# Reading a Nanobody Interface, One Replacement at a Time

A tryptophan sits among three other aromatic side chains on the helices of our target, a hemerythrin-like domain-containing protein from an Anaerolineaceae bacterium. Nearby lie two alanines and several charged residues. The binder is a nanobody.

Target sequence: MINWEPNMSTGDDHTDAQHRALIEKFNELSEVFSGTNQAEMRRAAAELLDFLQFYAAWHFEQEEILMEQKRCPLAETNKAAHADFLQRFGDFYTRWQLTNMDINLARATYQSLADWIVNHILTIDVHLRDCL

Starting nanobody: EVQLVESGGGLVQAGGSLRLSCVASGIGASLDFMAWYRQPPGNERDWVATIVDKSIYYADSVKGRFTVSRDNAKNTLYLQMNSLEPEDTATYYCWDIYNKIWGQGTLVTVSS

Predicted starting complex, target first:
């Protein structure tokens, strides 16, 4: 469960809204893994992971466009971090589909993805305010 | 193919209200991942609001004045605009984020 904190704000309301939406979807996924019904968990996880794959890519593109427009010092660092995340998520998603949507694999991977998102916001994205 | 048609724009006095509609149609049409944008005359499109499933996020400039709702039975997204100001004058567009489809837009003119 990820809680939005004021220190996550980037200074840009559209970017912050995109981050809040991303966090809400990760929290929904966290609730799925706290359940006990395997069939329900598998179906819900498949829907949320499919959404997250699309949403993260879209959000990263919006953020990269903004940082490029503002000539932010961290623009290239951010782009590289985003590419790495999308590669790792894509590799996980492919393996997960090949395992018939093994919930244990998704649960084990979720923590790494959630930790990445929080660290990325707090170490890179919050510096958007310095170039607005 | 998904199609979006906005309506409800018009001329309104400052302080007034309007409700815009965005009707979505076609295979794959859904109201779950949508946005409202506006383009003031001579300017670029500005973000107004984003709809992600049950959550709705607003630009700071419209918070408290604009409200998004939807009627899934009519496959229609609404933008209720209250306390309109001349700065709200723009062509308003709905956007299907997943399918990457824009509507044609509907013009709102707020006179002082």
């Amino acid at each position: 469960m990820i809680n939005w904190e004021p220190n996550m704000s980037t200074g840009d309301d559209h970017t912050d809204a995109q981050h809040r939406a991303l966090i809400e979807k990760f929290n929904e996924l966290s609730e799925v893994f706290s359940g006990t019904n395997q069939a329900e968990m598998r179906r819900a996880a498949a829907e949320l992971l499919d959404f997250l794959q699309f949403y993260a890519a879209w959000h990263f593109e919006q953020e990269e466009i903004l940082m490029e427009q503002k000539r932010c010092p961290l623009a290239e660092t951010n782009k590289a971090a985003h590419a790495d995340f999308l590669q790792r998520f894509g590799d996980f998603y492919t393996r997960w589909q090949l395992t018939n949507m093994d919930i244990n694999l998704a649960r084990a991977t979720y923590q790494s993805l959630a930790d990445w998102i929080v660290n990325h916001i707090l170490t890179i994205d919050v510096h958007l305010r310095d170039c607005l | 193919e998904v199609q979006l048609v906005e309506s409800g724009g018009g001329l309104v006095q400052a302080g007034g209200s309007l409700r815009l509609s965005c009707v979505a149609s076609g295979i794959g049409a859904s109201l779950d991942f949508m946005a409202w944008y506006r383009q003031p005359p001579g300017n670029e499109r500005d973000w107004v609001a984003t709809i992600v499933d049950k959550s709705i996020y607003y630009a700071d400039s419209v918070k408290g004045r604009f409200t998004v709702s939807r009627d899934n039975a009519k496959n229609t997204l609404y933008l209720q605009m209250n306390s309109l100001e001349p700065e709200d004058t723009a062509t308003y567009y709905c956007w299907d984020i997943y399918n990457k489809i824009w509507g044609q837009g509907t013009l709102v003119t707020v006179s002082s």

All structures and binding effects here are computed, not measured, and may be mistaken. Numbering is sequential along each chain, not by an antibody scheme. Each mutant is compared with the parent, the best design so far.

## F33W

Problem: The binder's Phe33, in CDR1, nestles against the target's Phe51, Phe54, Tyr55 and Trp58. What does a larger ring do here?

Solution: Tryptophan is predicted to impair binding severely. No reliable pose emerges, perhaps because the indole crowds this aromatic cluster.

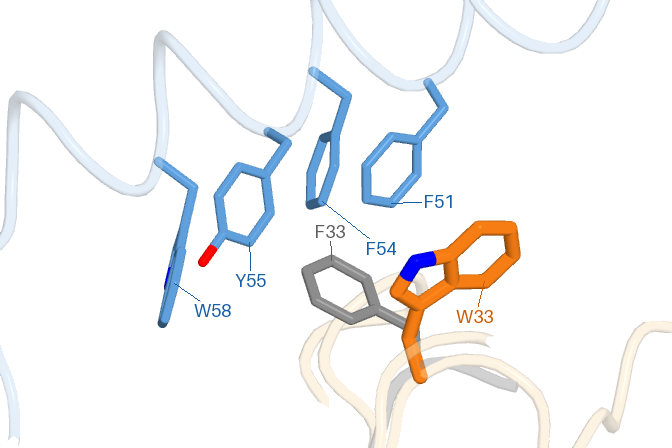
F33W overlaid on the parent's pose, with the old side chain gray, the new one orange, and target Phe51, Phe54, Tyr55 and Trp58 blue. In every panel, a dashed line is a polar contact in that particular model; only those that persist from model to model count as bonds in the text.

## Y57R

Problem: In CDR2, Tyr57 lies across the target's Ala17, Arg20 and Ala21 and hydrogen-bonds to Glu24. How does arginine compare?

Solution: Predicted binding is greatly reduced, and the mutant cannot be placed with confidence. Arginine could pair with Glu24, but probably covers the alanines less well than a ring.

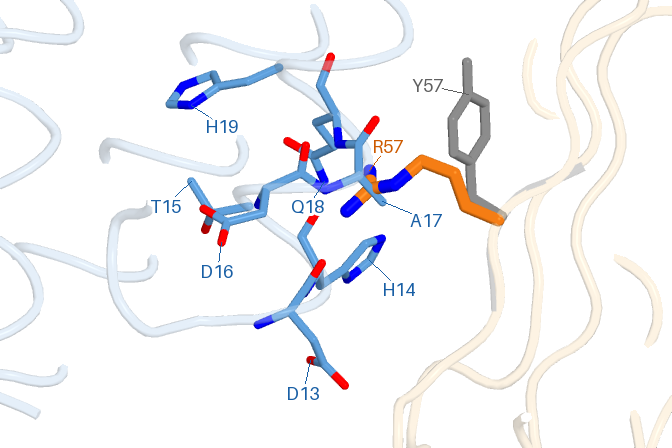
Y57R overlaid on the parent's pose, beside target residues Asp13 through His19.

## S55D

Problem: Ser55, also in CDR2, hydrogen-bonds to the target's Glu24. What follows from making it aspartate?

Solution: The calculation strongly disfavors it and yields no dependable pose. Aspartate likely removes a hydrogen-bond donor and sets two negative charges side by side.

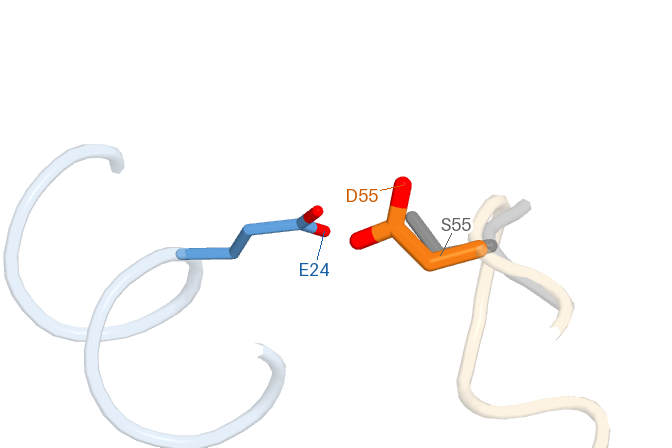
S55D overlaid on the parent's pose, with target Glu24.

## I97K

Problem: Ile97, in CDR3, rests on the target's Trp58. Lysine can interact with aromatic rings through its charge, so how does it fare?

Solution: It is expected to reduce affinity sharply. The pose is uncertain, but a long, charged chain may be a poor substitute for compact nonpolar packing.

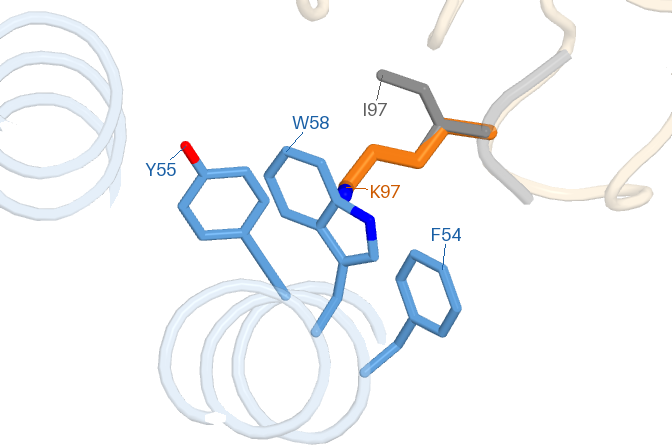
I97K overlaid on the parent's pose, near target Phe54, Tyr55 and Trp58.

## Y98M

Problem: The next CDR3 residue, Tyr98, leans on the target's Phe54. What happens with flexible, nonpolar methionine?

Solution: Predicted binding falls steeply, with no trustworthy pose. Both the ring and the hydroxyl are gone, and this mutant cannot tell us which matters.

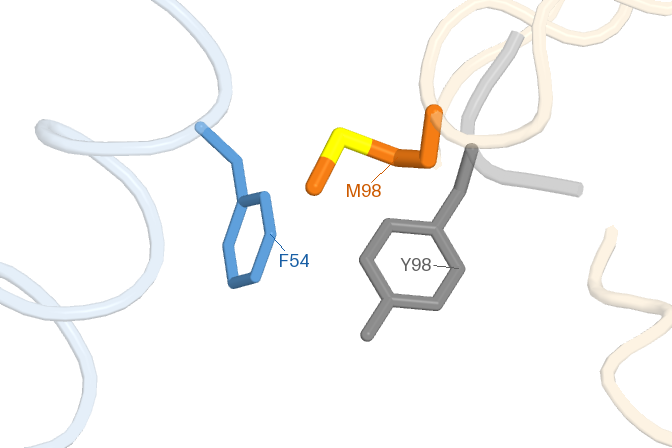
Y98M beside target Phe54.

## I97R

Problem: Return to Ile97 and its contact with the target's Trp58. How does arginine, whose flat tip can stack on rings, behave?

Solution: This replacement is heavily disfavored by the calculation, and its placement is unresolved. As with lysine, length and charge seem ill suited here.

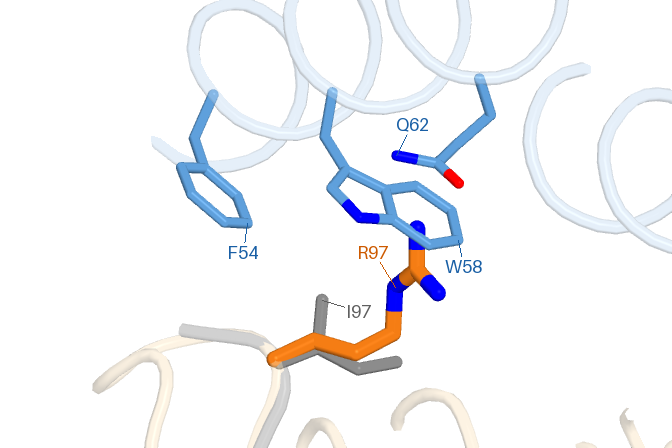
I97R overlaid on the parent's pose, near target Phe54, Trp58 and Gln62.

## Y98F

Problem: Phenylalanine keeps the ring that Tyr98 sets against the target's Phe54 and drops the hydroxyl. What is the effect?

Solution: It is predicted to impair binding greatly, leaving no credible pose. A polar tip may matter, although the parent's contacts show no target partner for the hydroxyl.

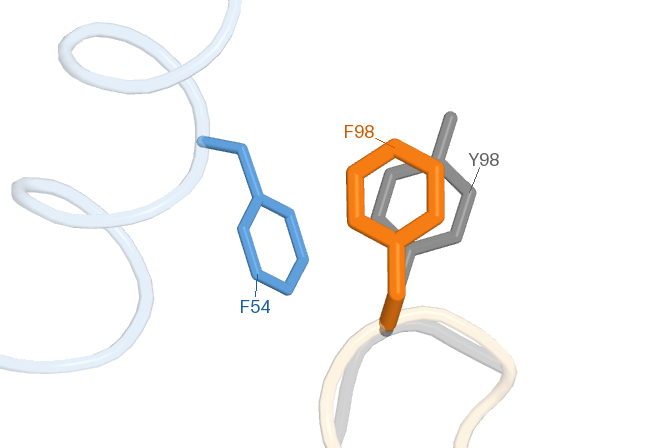
Y98F overlaid on the parent's pose, with target Phe54.

## F33I

Problem: Phe33 meets all four target aromatics: Phe51, Phe54, Tyr55 and Trp58. What about the smaller, branched isoleucine?

Solution: Predicted binding is reduced, though less than with tryptophan. The pose is again doubtful. Together, the two mutants suggest that the cluster prefers the size and flatness of a phenyl ring.

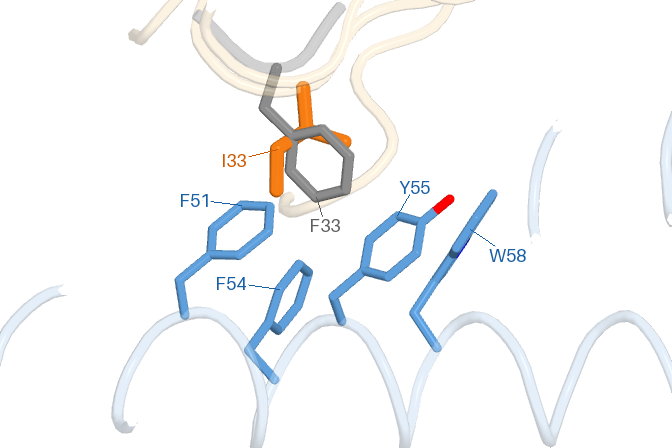
F33I among target Phe51, Phe54, Tyr55 and Trp58.

## Y98R

Problem: Tyr98 presses on the target's Phe54. What does arginine do in its place?

Solution: Arginine is expected to enhance affinity, and this mutant becomes the parent. Arg98 only grazes the target's Phe51 and Phe54, so contacts do not explain the gain. Like tyrosine, and unlike methionine or phenylalanine, it has a polar tip, which may be what counts.

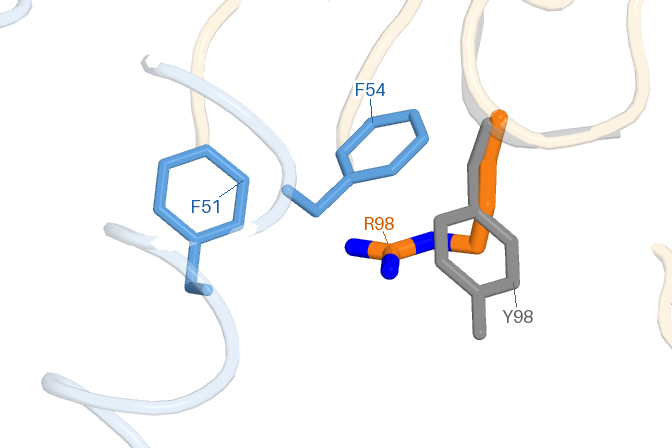
Y98R with target Phe51 and Phe54.

## Y57K

Problem: Tyr57 covers the target's Ala17, Arg20 and Ala21 while hydrogen-bonding to Glu24. How does lysine fare?

Solution: The calculation disfavors it. Lys57 forms a salt bridge with Glu24 but now packs only against Ala17, while the binder's Val52 gains contact with the target's Tyr55. These additions apparently cannot repay the loss of the ring's broad coverage.

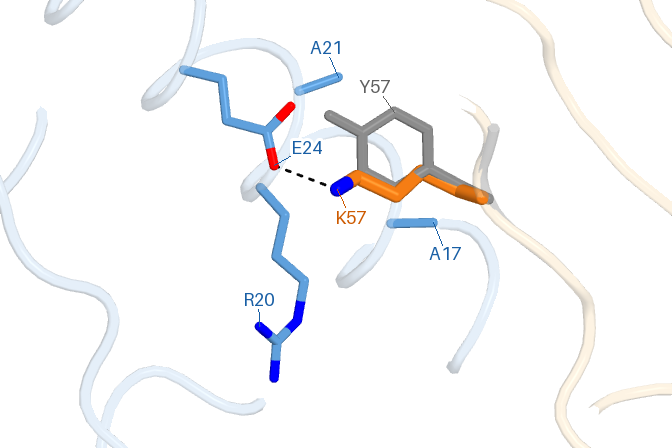
Y57K with target Ala17, Arg20, Ala21 and Glu24.

## Y57M

Problem: Consider uncharged methionine where Tyr57 meets the target's Ala17, Arg20, Ala21 and Glu24. Which way does the prediction move?

Solution: Predicted binding is much reduced, and no convincing pose is found. Methionine offers neither a flat face nor a donor for Glu24, which plausibly accounts for the loss.

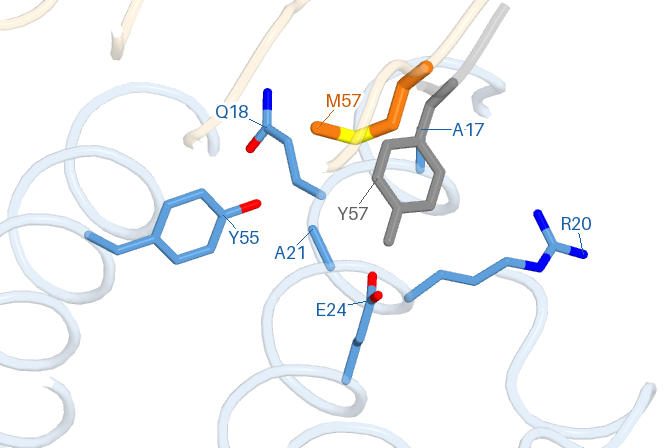
Y57M near target Ala17, Gln18, Arg20, Ala21, Glu24 and Tyr55.

## I97P

Problem: Ile97 sits against the target's Trp58. What comes of proline, whose side chain closes onto the backbone?

Solution: Proline is predicted to improve binding greatly, and the new parent carries both Pro97 and Arg98. Pro97 keeps the same partner, Trp58, so the reason is an inference: its compact, uncharged ring may fit the indole well and stiffen CDR3. In this design, Arg98 also packs against the target's Phe54.

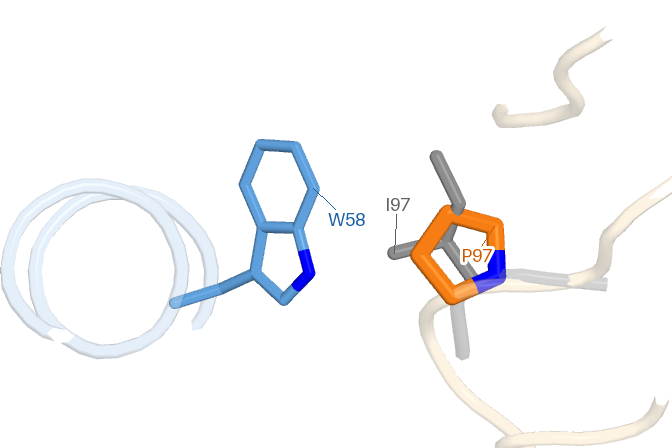
I97P against target Trp58.

## A59T

Problem: Ala59, in CDR2, just brushes the target's Asp13. What does threonine's hydroxyl change?

Solution: Predicted binding is essentially unchanged, so the parent keeps alanine. Thr59 hydrogen-bonds to Asp13, but the binder's Asp60 no longer packs against that residue. The gain and loss may cancel.

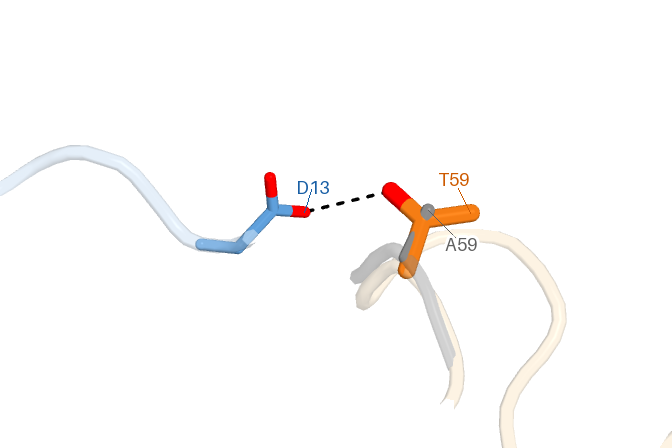
A59T beside target Asp13.

## R98V

Problem: The parent's Arg98 lies against the target's Phe54. How does short, nonpolar valine compare?

Solution: Valine is expected to reduce affinity drastically. The nanobody adopts a different pose, with Val98 only skimming the target's His127. This fits the idea that position 98 needs reach and a polar tip.

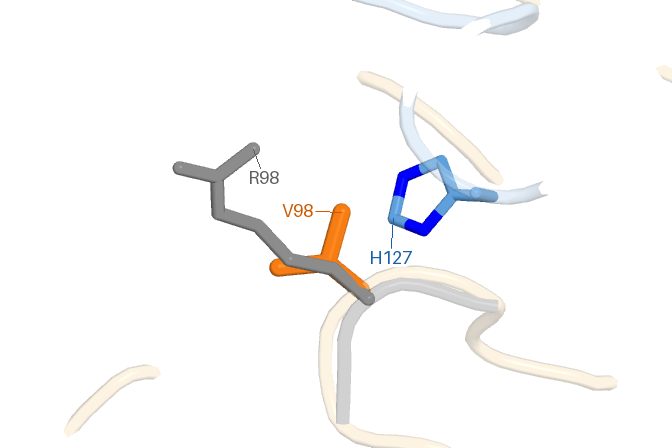
R98V near target His127, with the parent overlaid on the mutant's pose.

## Y57N

Problem: Tyr57 spans the target's Ala17, Arg20 and Ala21 and bonds to Glu24. What happens with the shorter, polar asparagine?

Solution: Predicted binding drops sharply. Asn57 still meets Ala17 and Arg20 but loses Ala21 and the Glu24 hydrogen bond, although the binder's Val52 picks up Ala21. Asparagine is probably too short to do both of tyrosine's jobs.

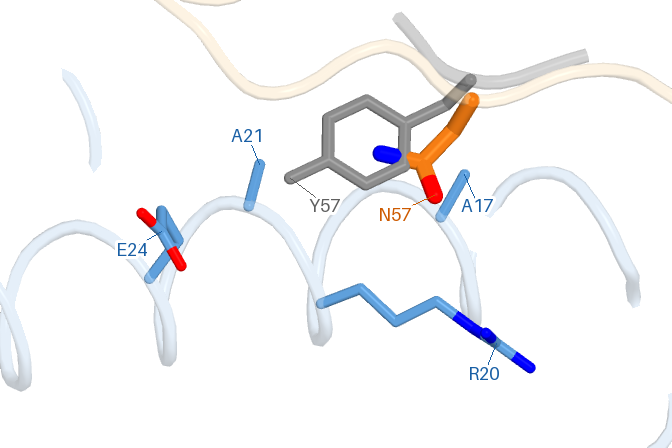
Y57N with target Ala17, Arg20, Ala21 and Glu24.

## The resulting design

The best design carries Y98R and I97P. It is strongly favored over the start by the calculation, and its interface is predicted with confidence.

Final nanobody: EVQLVESGGGLVQAGGSLRLSCVASGIGASLDFMAWYRQPPGNERDWVATIVDKSIYYADSVKGRFTVSRDNAKNTLYLQMNSLEPEDTATYYCWDPRNKIWGQGTLVTVSS

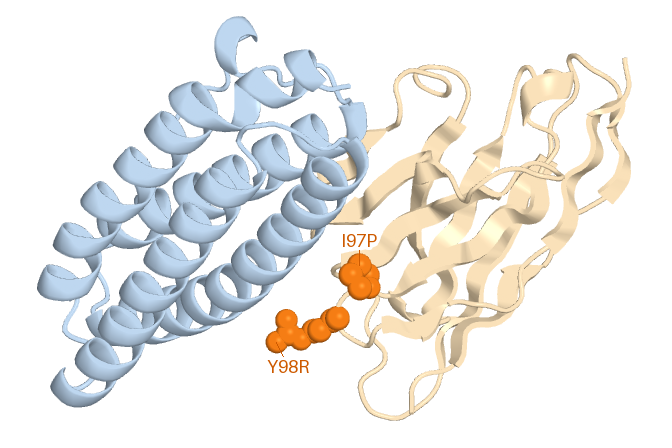
The final complex, with the target pale blue, the binder pale orange and the replaced side chains as orange spheres.

## What this target wants

At the target's aromatic cluster, the predictions favor phenylalanine at binder position 33 over a larger ring or a branched chain. Against Trp58, they favor proline at 97, ahead of isoleucine and far ahead of lysine or arginine. Beside Phe54, they favor arginine at 98, then tyrosine, and disfavor methionine, phenylalanine and valine, all without a polar tip.

Along the helix bearing Glu24, they favor tyrosine at binder position 57, which supplies both a broad face and a hydrogen bond that arginine, lysine, methionine and asparagine do not match. Serine at 55 is preferred to a negative charge, and a hydroxyl at 59 brings no predicted gain.

The remaining binder contacts were not varied, so their preferences are unknown. Framework Trp47 lies on the target's Asp13, His14 and Ala17, and Val52 on Phe51. Asp53 forms a salt bridge with Lys25 while sitting near the like-charged Glu28, and Asp60 makes a backbone hydrogen bond with Asp13 despite their shared charge.

Overall, the predictions favor closely fitted rings at 33, 57 and 97, a hydrogen-bond donor at 55, and a long, polar-tipped side chain at 98.